# Reading a minibinder's interface with LprI, one mutation at a time

The starting design is a 67-residue minibinder that lays its first and third helices against a helical surface of its target, a lysozyme inhibitor LprI N-terminal domain-containing protein from Acetobacteraceae.

Target sequence: MRTLLPGLLVAGMLTTQLAVAQQCARPVEKTAFDIAGLKSQLMVTALSCDAREKYNAFVSRYRSELISQERALTGYFGRSFGRRGQQEHDDYVTSLANVQSEADTRQGSAFCQKNIGLFDQVMALPPGTDLPGFAANRGDIVQPITVITCTEPVHVTRTASAAPAVSHRHR

Starting binder: NKYITEINILYKLLIGIIKSNTAPDSPEGIKMIAAVTDTYDKAMKAVDDGDSDEVRANLRILWKALL

Here is the predicted structure of the unmutated complex.
Amino acid sequence: MRTLLPGLLVAGMLTTQLAVAQQCARPVEKTAFDIAGLKSQLMVTALSCDAREKYNAFVSRYRSELISQERALTGYFGRSFGRRGQQEHDDYVTSLANVQSEADTRQGSAFCQKNIGLFDQVMALPPGTDLPGFAANRGDIVQPITVITCTEPVHVTRTASAAPAVSHRHR
Amino acid sequence: NKYITEINILYKLLIGIIKSNTAPDSPEGIKMIAAVTDTYDKAMKAVDDGDSDEVRANLRILWKALL
Repeated sequence: MRTLLPGLLVAGMLTTQLAVAQQCARPVEKTAFDIAGLKSQLMVTALSCDAREKYNAFVSRYRSELISQERALTGYFGRSFGRRGQQEHDDYVTSLANVQSEADTRQGSAFCQKNIGLFDQVMALPPGTDLPGFAANRGDIVQPITVITCTEPVHVTRTASAAPAVSHRHR
Repeated sequence: NKYITEINILYKLLIGIIKSNTAPDSPEGIKMIAAVTDTYDKAMKAVDDGDSDEVRANLRILWKALL
């Protein structure tokens, strides 16, 4: 074994591990992924199922939320990938369109039945309903990736200094 | 090519929406259709040239126009 291999391999492996750890989504960023998936699937539906007027109505009703969530999605990619953020964001959007178009092809007329229903549901929501709540974790939205949400440690700062000496409370 | 499917989806949807919202022969409708078509043509030319950065730039314009 060459003497360079052990040192270089170890350093390379450590660098790779650090890069992977930066890709979890914060809650506001996960919401942005959910809404991007919904928007893209409704776009595919609008084209494939002759529902362009439904898509126009959807955007008209939710435009400010869609714009806000697009900014949050940009934030995820900028935070996670730095200078490559725009490229990774563009590639995600391309992947959305592709996996959803493929699902349309596989499902045939069943795709339109389900996804026209999705349009009707989102448009039937009461005024002021939060679109993120509707879009959250839907099994009927096809995504090209699994988005891992960042896990916050449970930390009781507001009560911690009073409680954690719990071990001293035994009798 | 992974981009062609998305380019076509965005283009066809945008054109259909413009025609639904704007009088077909109005000055506004003609201008909007011309702008979207120009972006589509640039994206397709970039695919032919193998210029992935230019493809993504024009796809981004089409994607944002659907907001």

From the binder's helix 1, I9, L10, K12 and L13 cover the target's M43, L47, R52 and Y55, while E6 sits against target V93, T94 and A97. From helix 3, R56 and R60 flank target D90, and W63 and L66 lean on target M43.

Every structure and binding outcome here is a computer prediction, with nothing measured in an assay. Each round mutates the running best, initially the starting design.

## Round 1: N21S

Q: Is the N21S variant going to bind the target worse?

A: No, about equally, by prediction. N21 on helix 1 hydrogen-bonds to target N56, while the shorter serine finds no steady partner. That bond appears dispensable, as do a few contacts lost by binder W63 and L66. The running best keeps N21.

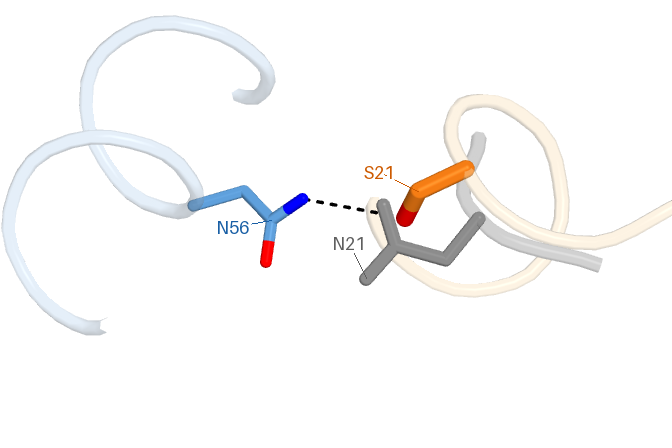
N21S beside target N56, with the old side chain gray, the new one orange and target residues blue. Here and below, any dashes link polar atoms that lie close in one sampled model; only those that persist from model to model count as bonds in the text.

## Round 2: E6W

Q: How does the E6W variant bind compared with the running best?

A: It is predicted to bind about as well. Tryptophan gives up glutamate's hydrogen bond to target T94 and its contact with V93, but keeps T94 and A97 and reaches M43. New nonpolar packing may offset the lost bond. E6 stays.

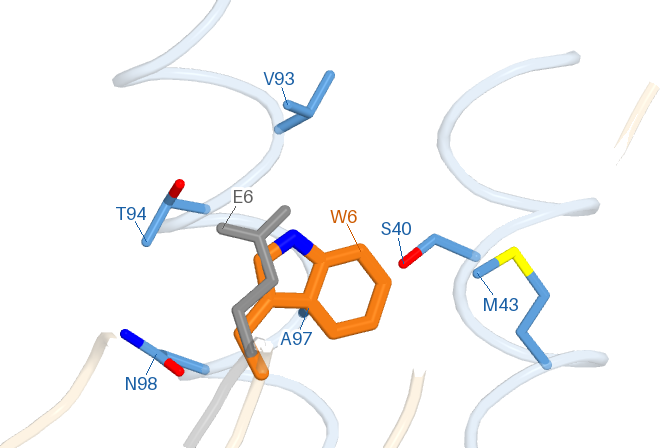
E6W with target M43, V93, T94 and A97.

## Round 3: L13Y

Q: Hypothetically, would L13Y make this binder worse or better?

A: Much worse, the prediction says. L13 nestles among target M43, R52 and Y55, and with tyrosine the model cannot place the binder reliably. A larger, rigid ring may not fit the space leucine fills. The mutation is dropped.

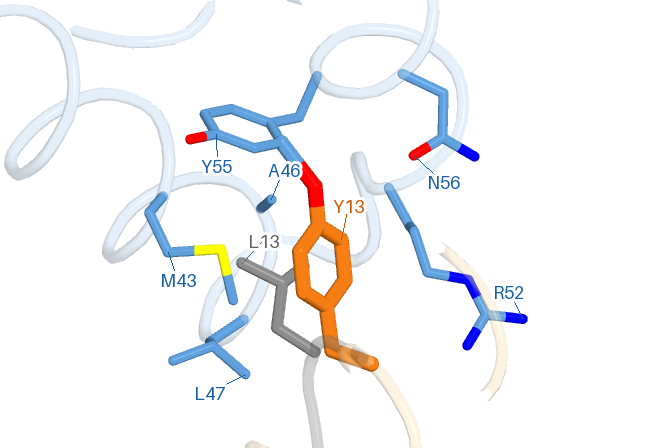
L13Y among target M43, L47, R52 and Y55.

## Round 4: E6K

Q: What's the binding verdict on E6K?

A: Unfavorable: far weaker predicted binding. No trustworthy arrangement replaces glutamate's fit against target V93, T94 and A97. Since tryptophan is tolerated, losing the negative charge is an unlikely explanation. More plausibly, lysine's positive tip suits this partly nonpolar spot poorly. E6 remains.

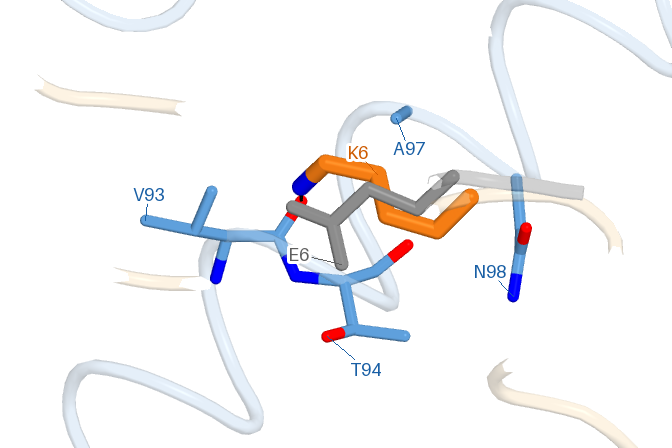
E6K near target V93, T94, A97 and N98.

## Round 5: R56K

Q: What happens to binding when the binder carries R56K?

A: It is predicted to deteriorate. R56 on helix 3 lies against target Q87 and D90, and the lysine variant's placement is uncertain. The charge is unchanged, so arginine's reach and broad, flat tip may be what count. R56 is retained.

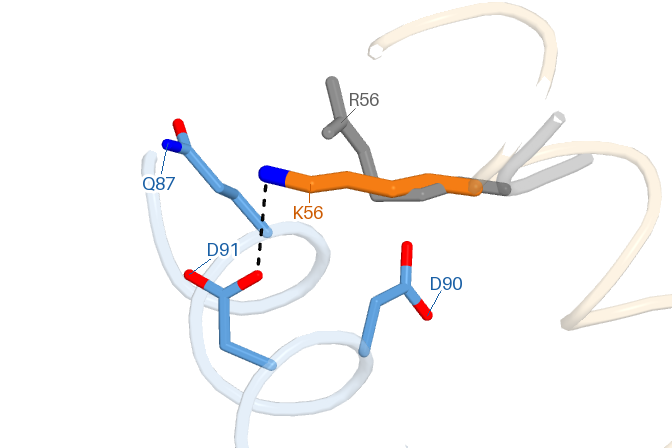
R56K beside target Q87, D90 and D91.

## Round 6: R60E

Q: Would R60E be a step backward for this binder?

A: Yes, predicted binding worsens sharply. R60 rests on target Q86 and forms a salt bridge, a pairing of opposite charges, with D90. Glutamate would face that aspartate with another negative charge, which may be why no convincing complex emerges. It is discarded.

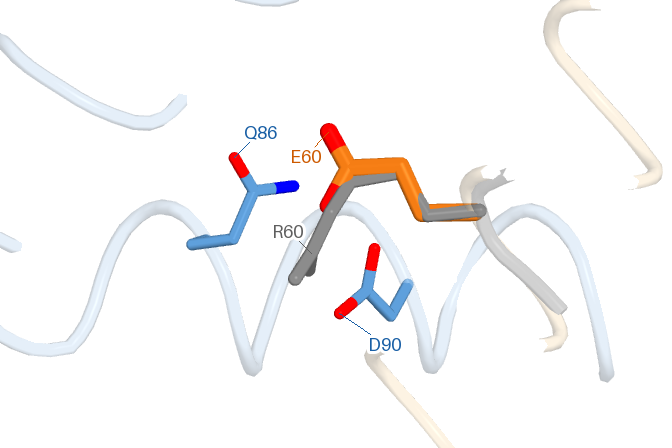
R60E laid onto the earlier design's pose, with target Q86 and D90.

## Round 7: L66F

Q: Is the L66F variant going to bind worse?

A: Yes, far worse in the model. Binder L66, at the end of helix 3, touches target M43 and hydrogen-bonds to Y55 through its backbone. Phenylalanine leaves the binder without a dependable position, perhaps because its ring crowds that fit. Leucine stays.

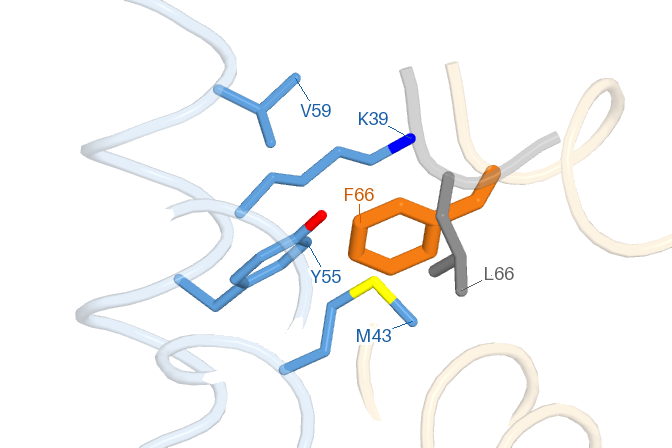
Binder L66F laid onto the earlier design's pose, with target K39, M43, Y55 and V59.

## Round 8: L62M

Q: How does the L62M variant compare with the running best?

A: It is predicted to bind more tightly. Neither side chain at this helix 3 position steadily touches the target, though binder I17 gains contact with target N56. Flexible methionine might let the binder's helices settle differently, but the contacts offer no clear explanation. L62M joins the running best.

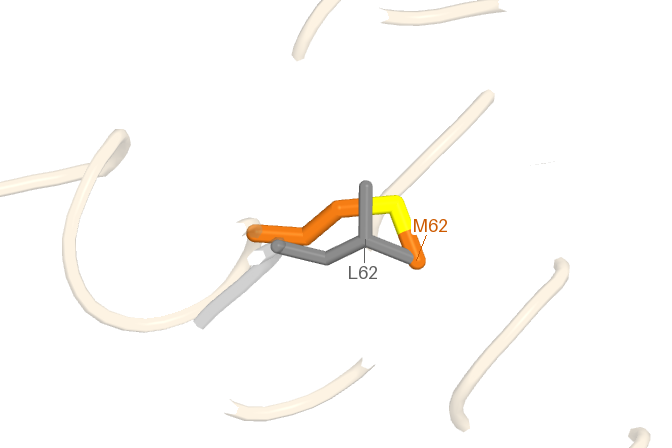
L62M, with no target residue close enough to draw.

## Round 9: A65L

Q: Would A65L make this binder worse or better?

A: Worse, by prediction. Position 65 on helix 3 makes no steady target contact with either residue. Nearby, binder R60 gains packing on target D90, but R56 loses a salt bridge to target D91, and W63 loses contacts with target K39 and S40. The added bulk may nudge the helix. A65 is kept.

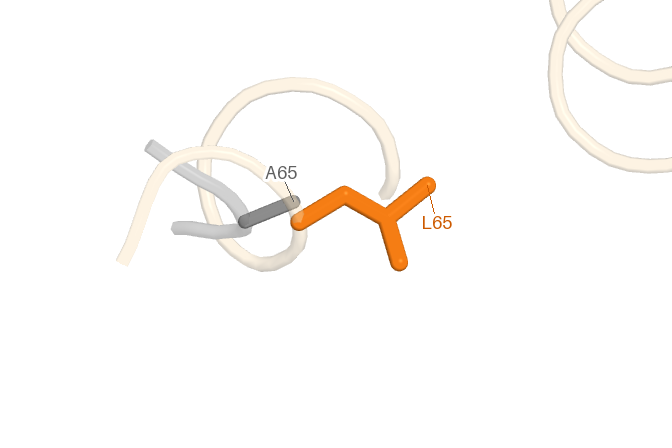
A65L, with no target residue within drawing distance.

## Round 10: R60N

Q: What's the verdict on R60N?

A: Unfavorable: much weaker computed binding, with no reliable placement. Short, neutral asparagine cannot reproduce the salt bridge to target D90. Together with R60E, this suggests that losing arginine is costly even without charge repulsion. R60 stays.

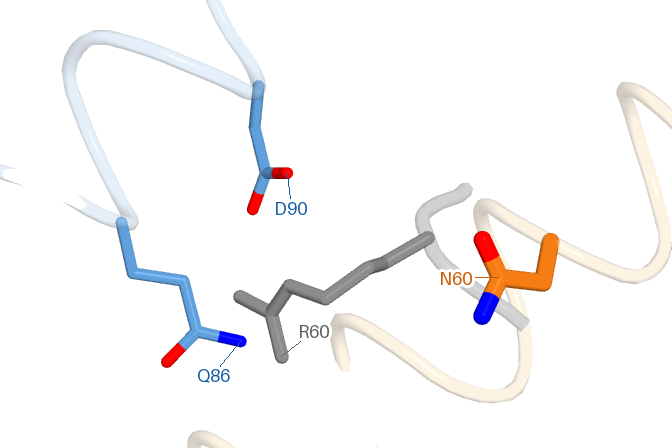
R60N beside target Q86 and D90.

## Round 11: L10I

Q: What happens to binding with L10I?

A: It is expected to deteriorate badly. L10 on helix 1 touches target M43, while isoleucine has no lasting contact, and binder W63 loses its hold on target K39 and S40. Isoleucine is the same size but branches closer to the backbone, so shape is the likely problem. L10 remains.

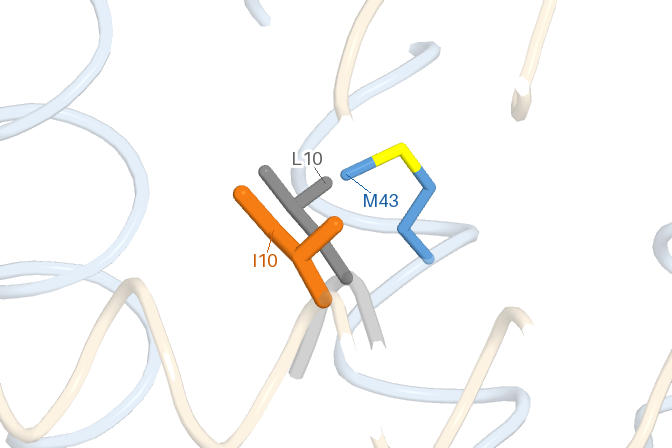
L10I next to target M43.

## Round 12: K2L

Q: Would K2L be a step backward?

A: Yes, a large one in predicted binding. K2, in the opening loop, hydrogen-bonds to target N98 through its backbone. Leucine could do the same, so that contact does not explain why the complex becomes uncertain. Losing a positive charge near target D91 might. K2 is retained.

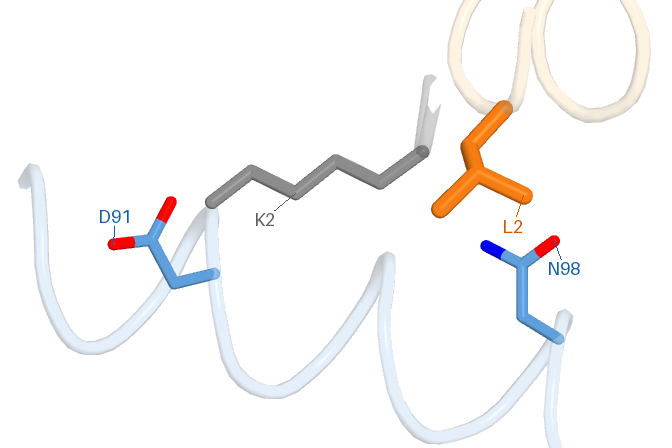
K2L near target D91 and N98.

## Round 13: W63R

Q: Is the W63R variant going to bind worse?

A: No, it is predicted to bind far better. W63 on helix 3 spreads across target K39, S40, M43, E70 and V93, hydrogen-bonding to K39 and E70. Arginine keeps only V93, and adds a salt bridge to target D90 plus hydrogen bonds to D90's backbone and T94.

Binder L13 gains target A46, and R60 gains packing on D90. The new polar network seems to outweigh the ring's packing and the contacts that binder E6, L10 and L13 lose with target V93, M43 and Y55, respectively. W63R is carried forward alongside L62M.

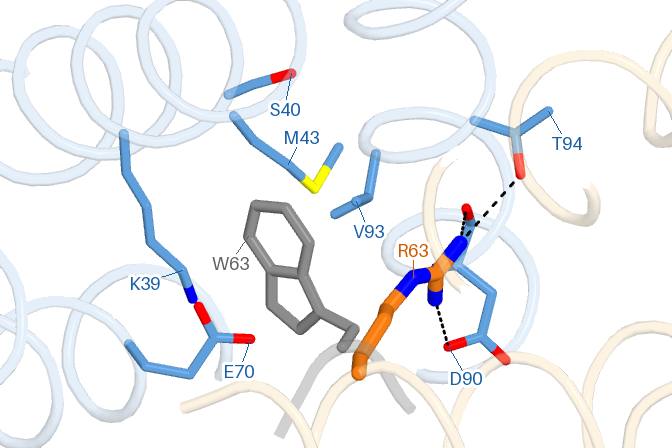
W63R with target K39, M43, E70, D90, V93 and T94.

## Round 14: R60T

Q: How does the R60T variant bind compared with the running best?

A: More weakly, according to the model. Threonine only grazes target D90, forfeiting the salt bridge and the packing on Q86. Binder R63 may cushion the loss, but apparently cannot replace R60, which stays.

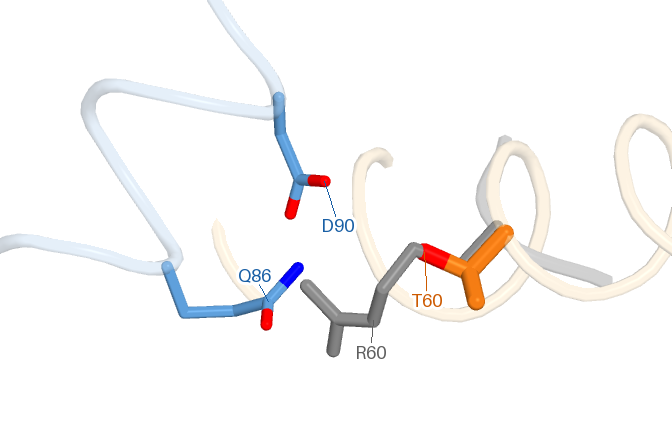
R60T beside target Q86 and D90.

## Round 15: G16W

Q: Hypothetically, would G16W make this binder worse or better?

A: Neither, by prediction. G16 on helix 1 just brushes target R52, whereas tryptophan lies across R52, E53 and N56. Elsewhere, small contacts come and go, with binder L13 losing target A46. There is room for a ring, but covering these polar residues seems to earn little. G16 remains.

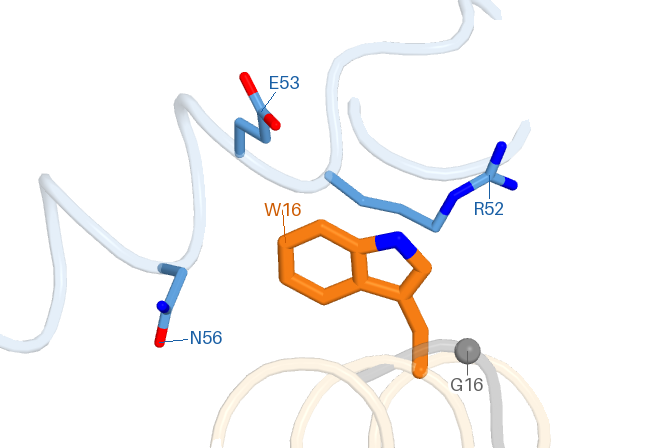
G16W against target R52, E53 and N56.

## Round 16: R60G

Q: What's the binding verdict on R60G?

A: Unfavorable: weaker predicted binding. With no side chain, glycine loses steady contact with target Q86 and D90. It may also loosen the helix, but the missing salt bridge is the explanation that fits every substitution here. R60 is kept.

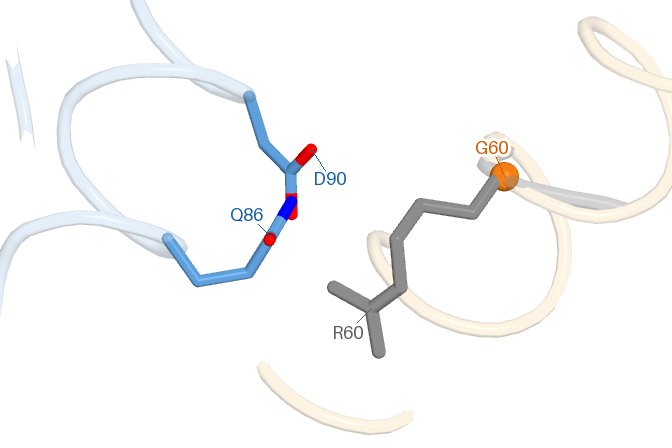
R60G near target Q86 and D90.

## Round 17: I17R

Q: What happens to binding when the binder carries I17R?

A: It is predicted to improve. In the running best, I17 on helix 1 only skims target R52 and N56. Arginine lies along N56 and hydrogen-bonds to it, suggesting that this polar edge suits a long hydrogen-bond donor. I17R joins the running best.

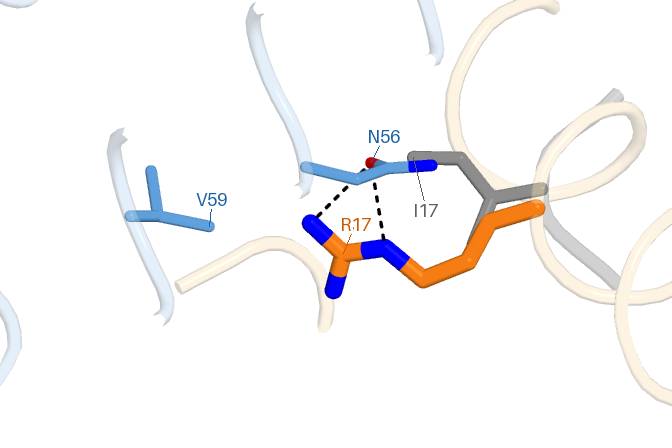
I17R with target N56 and V59.

## The final design

The best design combines L62M, W63R and I17R. Its predicted binding is far better than the starting design's, and its interface is modelled with confidence.

Final binder: NKYITEINILYKLLIGRIKSNTAPDSPEGIKMIAAVTDTYDKAMKAVDDGDSDEVRANLRIMRKALL

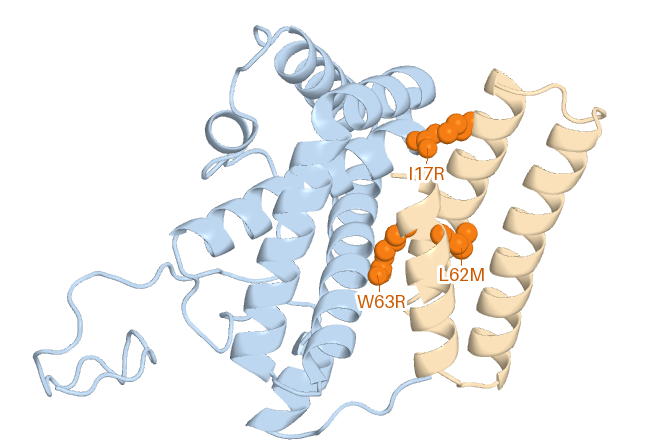
The final complex, target pale blue and binder pale orange, with side chains that differ from the start as orange spheres.

## What this target wants from a binder

The predictions favor positive charge around the target's D90 and D91. In the final model, binder R60 and R63 form salt bridges with D90, while K2 and R56 pair with D91. Arginine is preferred at 56, 60 and 63, and even lysine falls short at 56.

They also favor a snug nonpolar fit around target M43, A46, L47 and Y55, supplied chiefly by binder I9, L13 and L66. Leucine beats aromatic rings at binder positions 13 and 66, and beats isoleucine at 10, although L10 has no steady target contact in the final model.

At the polar edge, the predictions favor binder R17 hydrogen-bonding to target N56, while positions 16 and 21 tolerate the changes tried. Binder position 6 accepts glutamate or tryptophan against target T94 and A97. Away from the interface, methionine is favored at 62 and alanine at 65.

The changes to avoid, on these predictions, are removing positive charge from binder positions 2 and 60, putting lysine at 6, and enlarging or reshaping the leucines at 10, 13 and 66.